The target was a bacterial phage ABA sandwich domain-containing protein.

Target sequence: MSERLRKVAERLGHENLWYMLDIHGEPYKLYWNDGLKNHEFNPHTNPAQLVECIEWLGSKNCELFKDDGYWFVYQNNCWPEGRKQLAHEELLADAVINAIAGEEE

Starting nanobody, numbered sequentially along the chain: QVQLQESGGGLVQAGGSLRLSCAASGTIISDYLVGWYRQAPGKERELVAGIYPYGFTSYADSVKGRFTISRDNAKNTVYLQMNSLKPEDTAVYYCAVIDVQVRRLPDLEKYWGQGTQVTVSS

Modelled complex:
């Protein structure tokens, strides 16, 4: 999902984001430019970027665990309930991306 | 008003070359994707070459190694050098300027030229 992926890239502090289009003219890949090179942003296929996302979650008092075939992300120390589920997905990268994107109801 | 004027099309024998030009006014094209699309009769318009912000270029598999896109920022113009032309390259070629920068809304604003005919005879 390019919109969700864009939000994650922005929250990680990546700037100069742009879309590569497919043959039909639709957004297909997300890139960012660090002032020197273009980098594709895709934590699903780039382990270093997935680690970057997980570290970001750690900095936000989040925990990540697997239970019963699903990955969960929780944010701790939330008022008033103390804990909040941010994501529940079968794939690790999906859980991490959805938690960072901050998709609520 | 963004305006795009294509030129350089025509009739050419198979194996020949053409250079298409897309002159833009009303915007600074270095901030956008400038793409060459083509549309053969009865087919959908397809993106065959593009030059993106920050100088990234891309090509459809069918034209890789034969077509080269380049940009002259001083002239606000993009070129498509088409070499080793084949009859299947016959189409109307359109220049498009597309705002591919990431936005809150995912709509891509696109501006099109009027097109230039390329005909490759066998």
């Amino acid at each position: 999902m390019s919109e969700r992926l864009r939000k994650v890239a922005e929250r990680l502090g990546h700037e100069n984001l742009w879309y590569m289009l497919d043959i039909h003219g639709e957004p297909y890949k997300l890139y960012w430019n660090d002032g020197l090179k273009n980098h594709e942003f895709n934590p699903h296929t780039n382990p270093a970027q997935l680690v970057e996302c997980i570290e970001w979650l750690g900095s936000k008092n989040c925990e990540l665990f697997k239970d019963d075939g699903y990955w969960f992300v929780y944010q701790n120390n939330c008022w008033p309930e103390g804990r909040k589920q941010l994501a529940h997905e079968e794939l690790l990268a999906d859980a991490v991306i959805n938690a960072i994107a901050g998709e609520e109801e | 008003q963004v305006q795009l004027q294509e030129s350089g099309g025509g009739l050419v024998q198979a194996g020949g070359s053409l250079r298409l030009s897309c002159a833009a006014s009303g915007t600074i094209i270095s901030d956008y994707l400038v793409g060459w699309y083509r549309q053969a009769p009865g087919k959908e318009r397809e993106l065959v070459a593009g030059i993106y912000p920050y100088g990234f270029t891309s090509y459809a598999d069918s034209v890789k190694g034969r077509f080269t896109i380049s940009r002259d920022n001083a002239k606000n113009t993009v070129y498509l050098q088409m070499n080793s032309l084949k009859p299947e390259d016959t189409a109307v070629y359109y220049c498009a300027v597309i705002d591919v920068q990431v936005r809150r809304l995912p709509d891509l604003e696109k501006y099109w030229g009027q097109g230039t005919q390329v005909t490759v005879s066998s």

All structures and changes in binding described here were computed predictions, not laboratory measurements.

The first round introduced L33→F/Q101→R/L105→F and gave a better predicted binder, which became the baseline. The starting nanobody could not be placed reliably on the target, but this one could. F33 in CDR1 rested against target L21, while in CDR3 R101 grazed target L17 and W18, and F105 found no lasting partner. An aromatic ring may have been a good cover for the hydrophobic leucine, although the three replacements could not be credited separately.

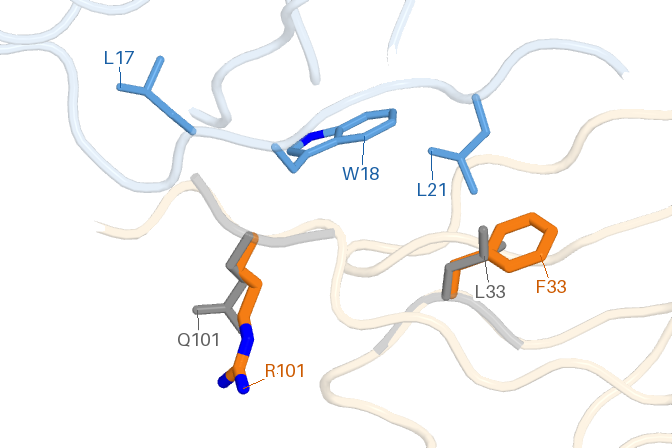
L33→F/Q101→R beside target L17, W18 and L21, with old side chains in gray, new ones in orange and target residues in blue. These views use one predicted model apiece and draw its polar contacts as dashes; only those that persist from model to model count as bonds in the text.

In round two, Y54→Q/I98→H was predicted to be harmful. In the baseline, Y54 of CDR2 lay against target W18 and N33, and I98 of CDR3 against target L21. The variant had no dependable binding mode, perhaps because both replacements offered more polar groups to largely nonpolar partners.

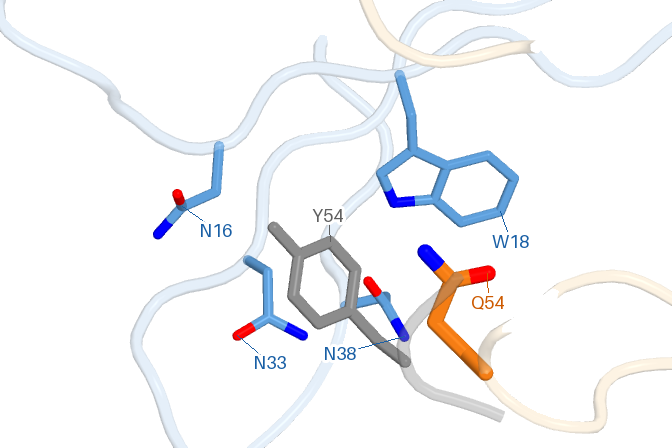
Y54→Q among target N16, W18, N33 and N38.

F56→I/V102→Y, in round three, was predicted to be harmless but brought no gain and was not kept. In CDR2, I56 retained target W18 and exchanged M20 for N38. In CDR3, V102 had touched target R6, L17, W18 and Y19 and shared a backbone hydrogen bond with L17, whereas tyrosine made no persistent contact. The valine's interactions were apparently dispensable, unless I56 compensated for them.

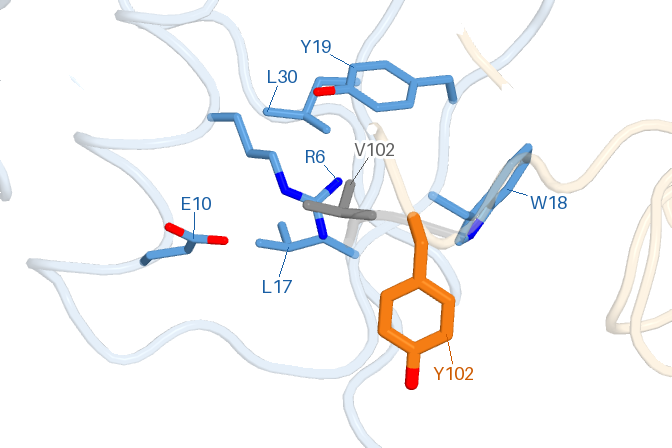
V102→Y with target R6, E10, L17, W18, Y19 and L30.

Round four, F33→W/V100→T, produced a far poorer predicted binder with no settled position on the target. F33 and the CDR3 residue V100 had both contacted target L21, and V100 also lay against target Y19, their backbones joined by a hydrogen bond. The larger indole may have crowded this site, or threonine may have brought a hydroxyl where a methyl fitted better.

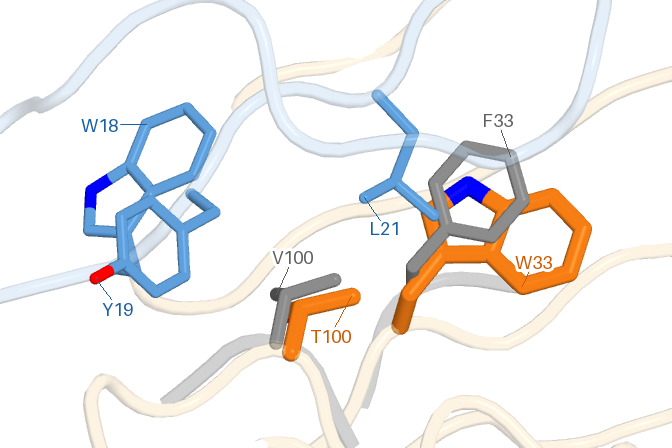
F33→W/V100→T near target W18, Y19 and L21.

With S58→N in round five, predicted binding was essentially unchanged. Neither side chain engaged the target consistently from this CDR2 position. A hydrogen bond appeared elsewhere, between binder E44 and target H24, without evident benefit, and the baseline kept its serine.

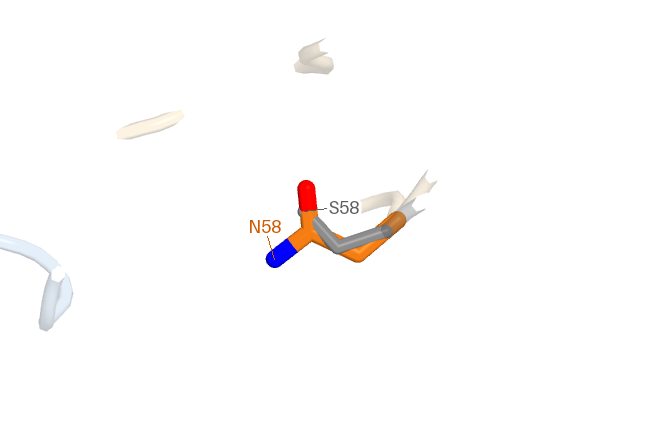
S58→N, with no target residue near enough to be drawn.

The round six variant, Y54→R/R101→M, was predicted to bind more weakly and could not be placed with confidence. It gave up both the tyrosine ring beside target W18 and N33 and the arginine that brushed target L17 and W18. Suspicion fell on the loss of Y54, shared with round two, though neither round isolated it.

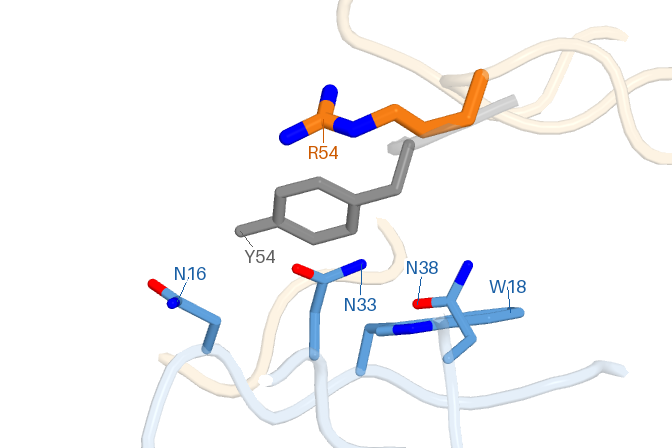
Y54→R beside target N16, W18, N33 and N38.

Round seven made the single replacement F56→M, which was predicted to be helpful and entered the baseline. Methionine preserved the phenylalanine's contacts with target W18 and M20 and also reached Y31 and N38. Its flexible, unbranched side chain probably followed this uneven surface more closely than a rigid ring could, while remaining hydrophobic.

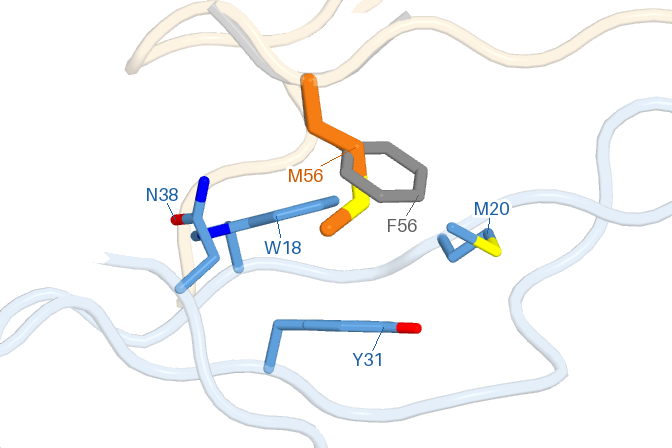
F56→M among target W18, M20, Y31 and N38.

In round eight, Y54→N/I98→T/V102→L was predicted to be very harmful, and no reliable complex emerged. Baseline Y54 now formed a hydrogen bond to target N16 besides lying against W18 and N33, a span that asparagine was probably too short to cover. Threonine also added polarity beside target L21, and leucine altered the shape facing target R6 and L17 through Y19, so the cause remained unresolved.

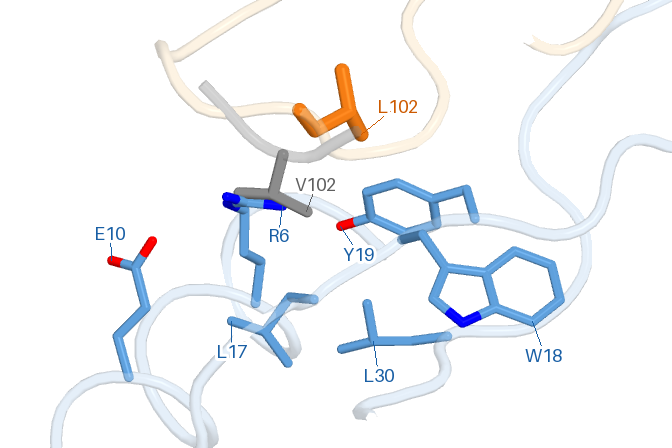
V102→L with target R6, E10, L17, W18, Y19 and L30.

Y52→I/Y54→L/V102→A followed in round nine and was a much poorer predicted binder, with an uncertain placement. Y52 in CDR2 had covered target W18 and M20 while forming a hydrogen bond to the backbone of target L21. Aliphatic replacements could supply neither that bond nor the one from Y54 to target N16, and alanine offered less surface than V102. Hydrophobicity alone seemed insufficient across these positions.

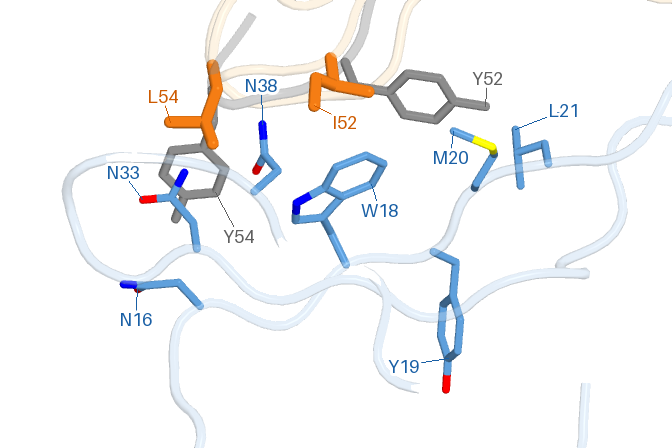
Y52→I/Y54→L, laid onto the earlier design's pose, near target N16, W18, M20, L21 and N33.

Round ten tested F33→Y/I98→Y, which was predicted to be neutral and was not adopted. Both tyrosines maintained contact with target L21, suggesting that its surroundings could accommodate more than one arrangement of side chains. Binder L47 lost its contact and backbone hydrogen bond with target I23, and binder L108 left target P27. The contacts did not explain why these losses cost so little.

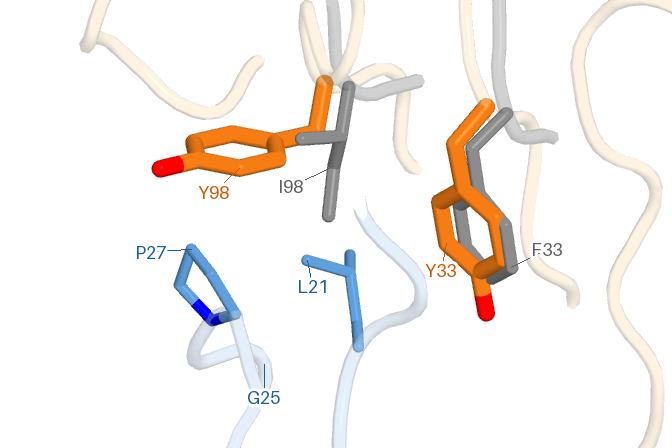
F33→Y/I98→Y beside target L21, G25 and P27.

After P53→W/V100→W/V102→Y in round eleven, the nanobody was predicted to bind far more weakly and lacked a clear orientation. P53 had only skimmed target W18, whereas the two valines sat close to the target strand, bonded to its backbone at Y19 and L17. Large rings may have prevented that approach. Since Y102 had been tolerated in round three, the tryptophans were the likelier cause.

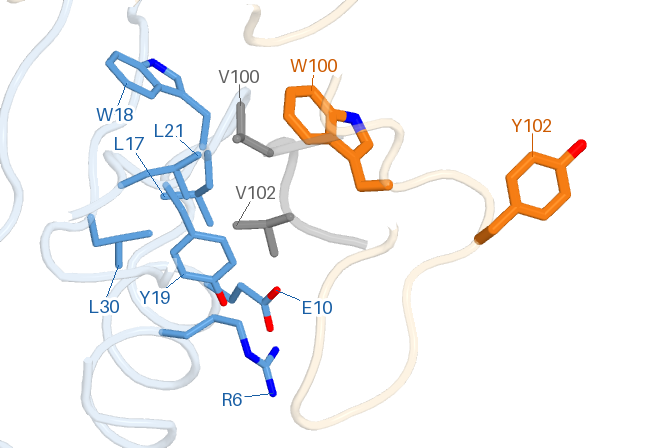
V100→W/V102→Y, superimposed on the earlier design's pose, with target R6, L17, W18, Y19 and L21.

Y52→L, alone in round twelve, was predicted to be severely harmful. No trustworthy arrangement survived the removal of the ring over target W18 and M20 and of the hydroxyl bonded to the target backbone at L21. This isolated Y52 as an important residue, probably because tyrosine supplied a flat surface and a directional polar interaction together.

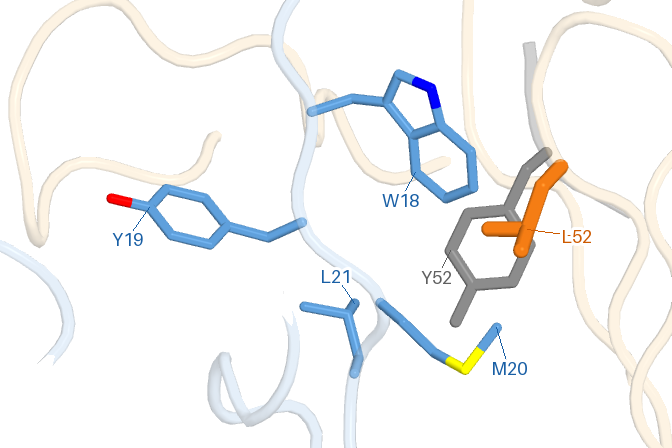
Y52→L against target W18, Y19, M20 and L21.

Round thirteen brought I98→G/P106→A, and the variant, predicted to bind more tightly, became the baseline. Glycine gave up the contact with target L21, and alanine lightly touched target E3 where proline had had no regular partner. Elsewhere, binder L47 reached target L21, binder S58 met target M20, and the backbone of R101 formed a hydrogen bond to target R6. V102 lost its packing against target R6 and L17 and its backbone bond to L17. The replacements may have let CDR3 settle differently, although their separate effects were unknown.

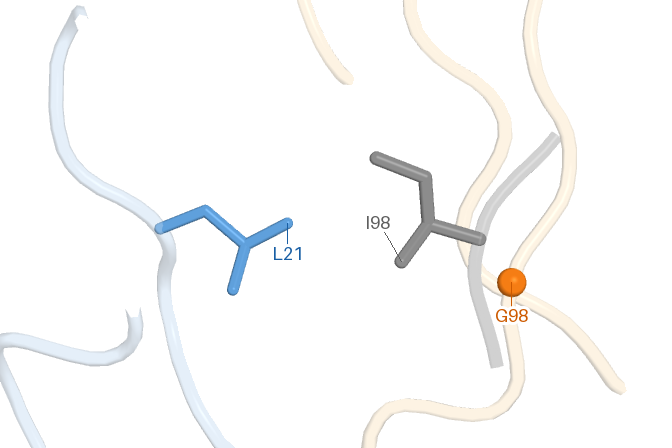
I98→G next to target L21.

In round fourteen, R101→F made a far poorer predicted binder. Phenylalanine still lay against target W18, but the backbones of binder residues 101 and 102 lost their hydrogen bonds to target R6, and Y54 lost those to target N16 and N38. V102 regained its packing against target R6 and its bond to L17, and V100 reached target W18, without making up the difference. Arginine therefore appeared to support an arrangement extending across both loops.

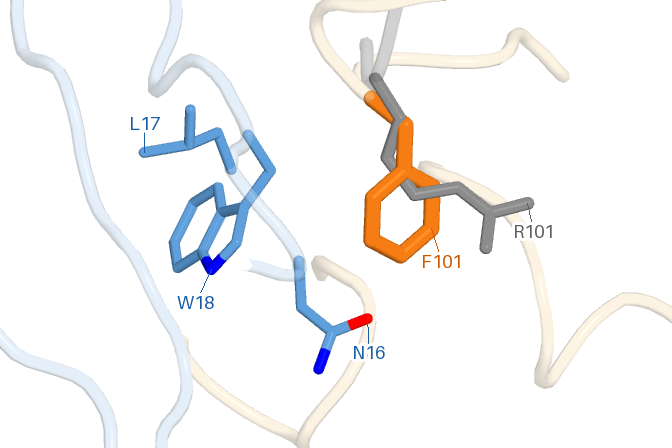
R101→F beside target N16, L17 and W18.

S58→G/F105→M was predicted to weaken binding in round fifteen. Glycine lost the serine's contact with target M20. F105 by now lay among target M1, S2, E3, Y19 and P27, with a hydrogen bond from its backbone to E3, and methionine preserved all of these, although binder L108 parted from target P27. Either the lost contacts or a less complete fit by methionine could have been responsible.

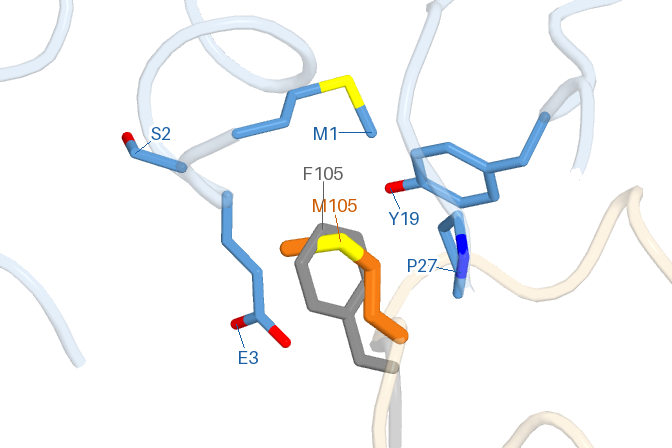
F105→M among target M1, S2, E3, Y19 and P27.

Round sixteen combined F33→L/Y52→K/S58→Y and was predicted to be very harmful, leaving the binding mode undefined. The replacements shrank the side chain at target L21, put a charge where Y52 had covered target W18 and M20, and added bulk beside M20. Given round twelve, losing Y52 may have been enough.

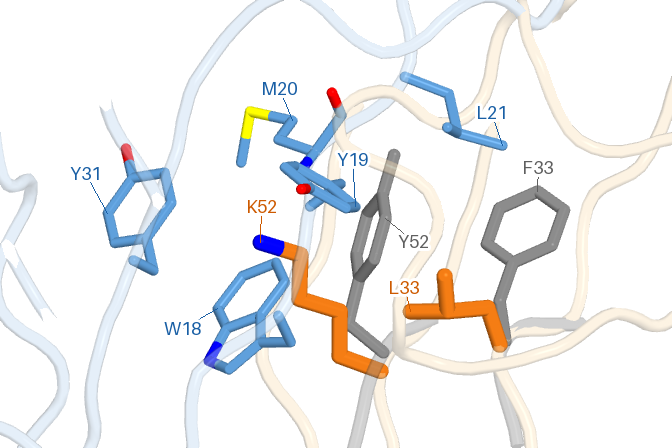
F33→L/Y52→K, laid onto the earlier design's pose, near target W18, Y19, M20, L21 and Y31.

The variant of round seventeen, M56→I/F105→L/A106→G, was predicted to bind more weakly. Isoleucine held target W18 and N38 but missed M20 and Y31, and leucine held target E3, Y19 and P27 but missed M1 and S2. Glycine grazed target E3 as alanine had. Y54 also lost its hydrogen bonds to target N16 and N38, and S58 its contact with target M20. Shorter side chains plausibly left both patches less well covered.

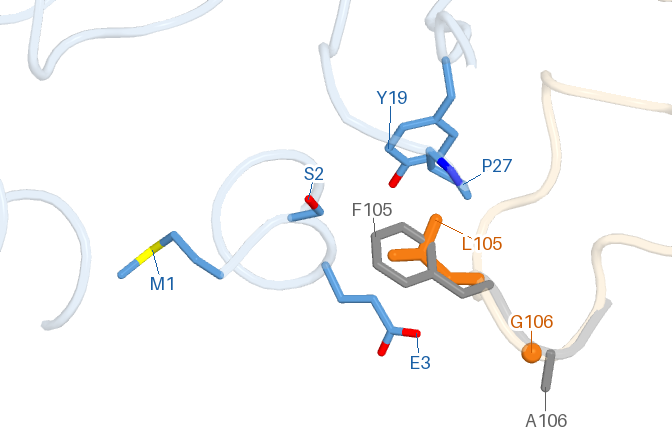
F105→L/A106→G with target M1, S2, E3, Y19 and P27.

Y54→W, the sole replacement in round eighteen, yielded a much poorer predicted binder that could not be positioned reliably. Tyrosine had fitted against target N16, W18 and N33, with hydrogen bonds from its side chain to N16 and from its backbone to target N38. Aromatic character was evidently not enough, perhaps because the indole was too wide or could not stand in for the hydroxyl.

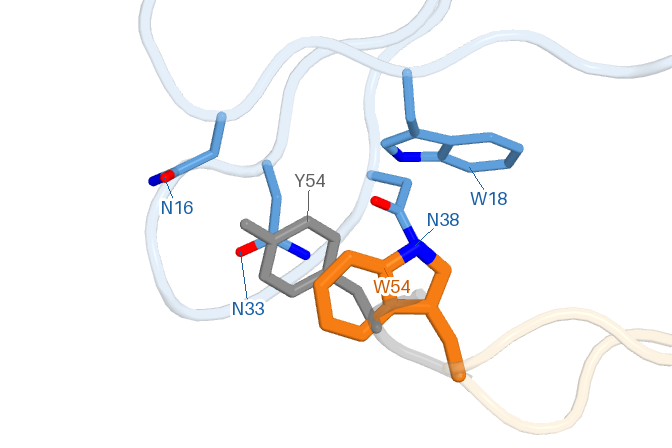
Y54→W among target N16, W18, N33 and N38.

In round nineteen, F33→L/F105→P was predicted to be highly harmful, and no convincing complex formed. One ring was removed from target L21 and another from the patch comprising the target's N-terminus, Y19 and P27. Proline also restricts the backbone and lacks an amide hydrogen, which may have disrupted the bond to target E3. Either replacement could have contributed.

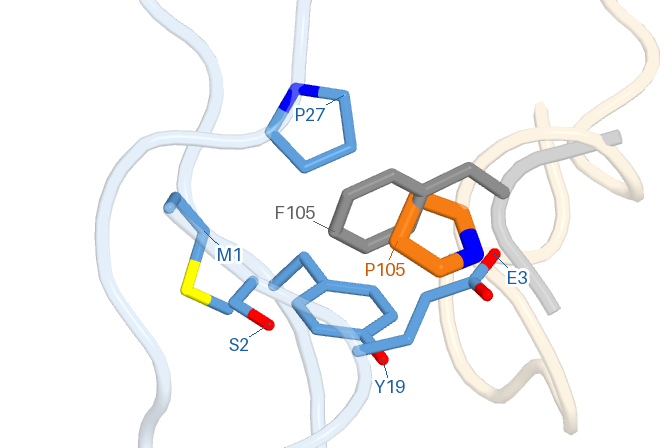
F105→P, superimposed on the earlier design's pose, beside target M1, S2, E3, Y19 and P27.

The best design was the baseline from round thirteen, carrying L33→F/F56→M/I98→G/Q101→R/L105→F/P106→A. It was a far better predicted binder than the starting nanobody, although its interface was modelled with only moderate confidence.

Final sequence: QVQLQESGGGLVQAGGSLRLSCAASGTIISDYFVGWYRQAPGKERELVAGIYPYGMTSYADSVKGRFTISRDNAKNTVYLQMNSLKPEDTAVYYCAVGDVRVRRFADLEKYWGQGTQVTVSS

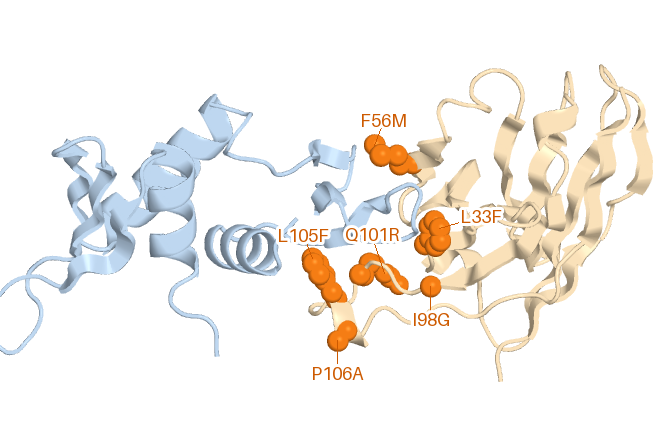
The final complex, with the target in pale blue, the binder in pale orange and side chains that differ from the start as orange spheres.

Overall, the predictions favored a binder that covered the target strand from W18 to L21 with well-fitted side chains and formed hydrogen bonds to its backbone. Single replacements gave the clearest evidence: tyrosine at binder positions 52 and 54, flexible methionine at 56, and arginine over phenylalanine at 101. Combined replacements suggested, less firmly, phenylalanine or tyrosine at 33, compact valine at 100, serine at 58 and phenylalanine at 105, while G98 and A106 were favored as a pair. Around this core, framework L47 paired with the backbone of target I23 and binder R103 formed a salt bridge with target E10, though neither was varied. The predictions argued against replacing the tyrosines at 52 and 54 and, more tentatively, against tryptophan at 33, 53 or 100 and proline at 105.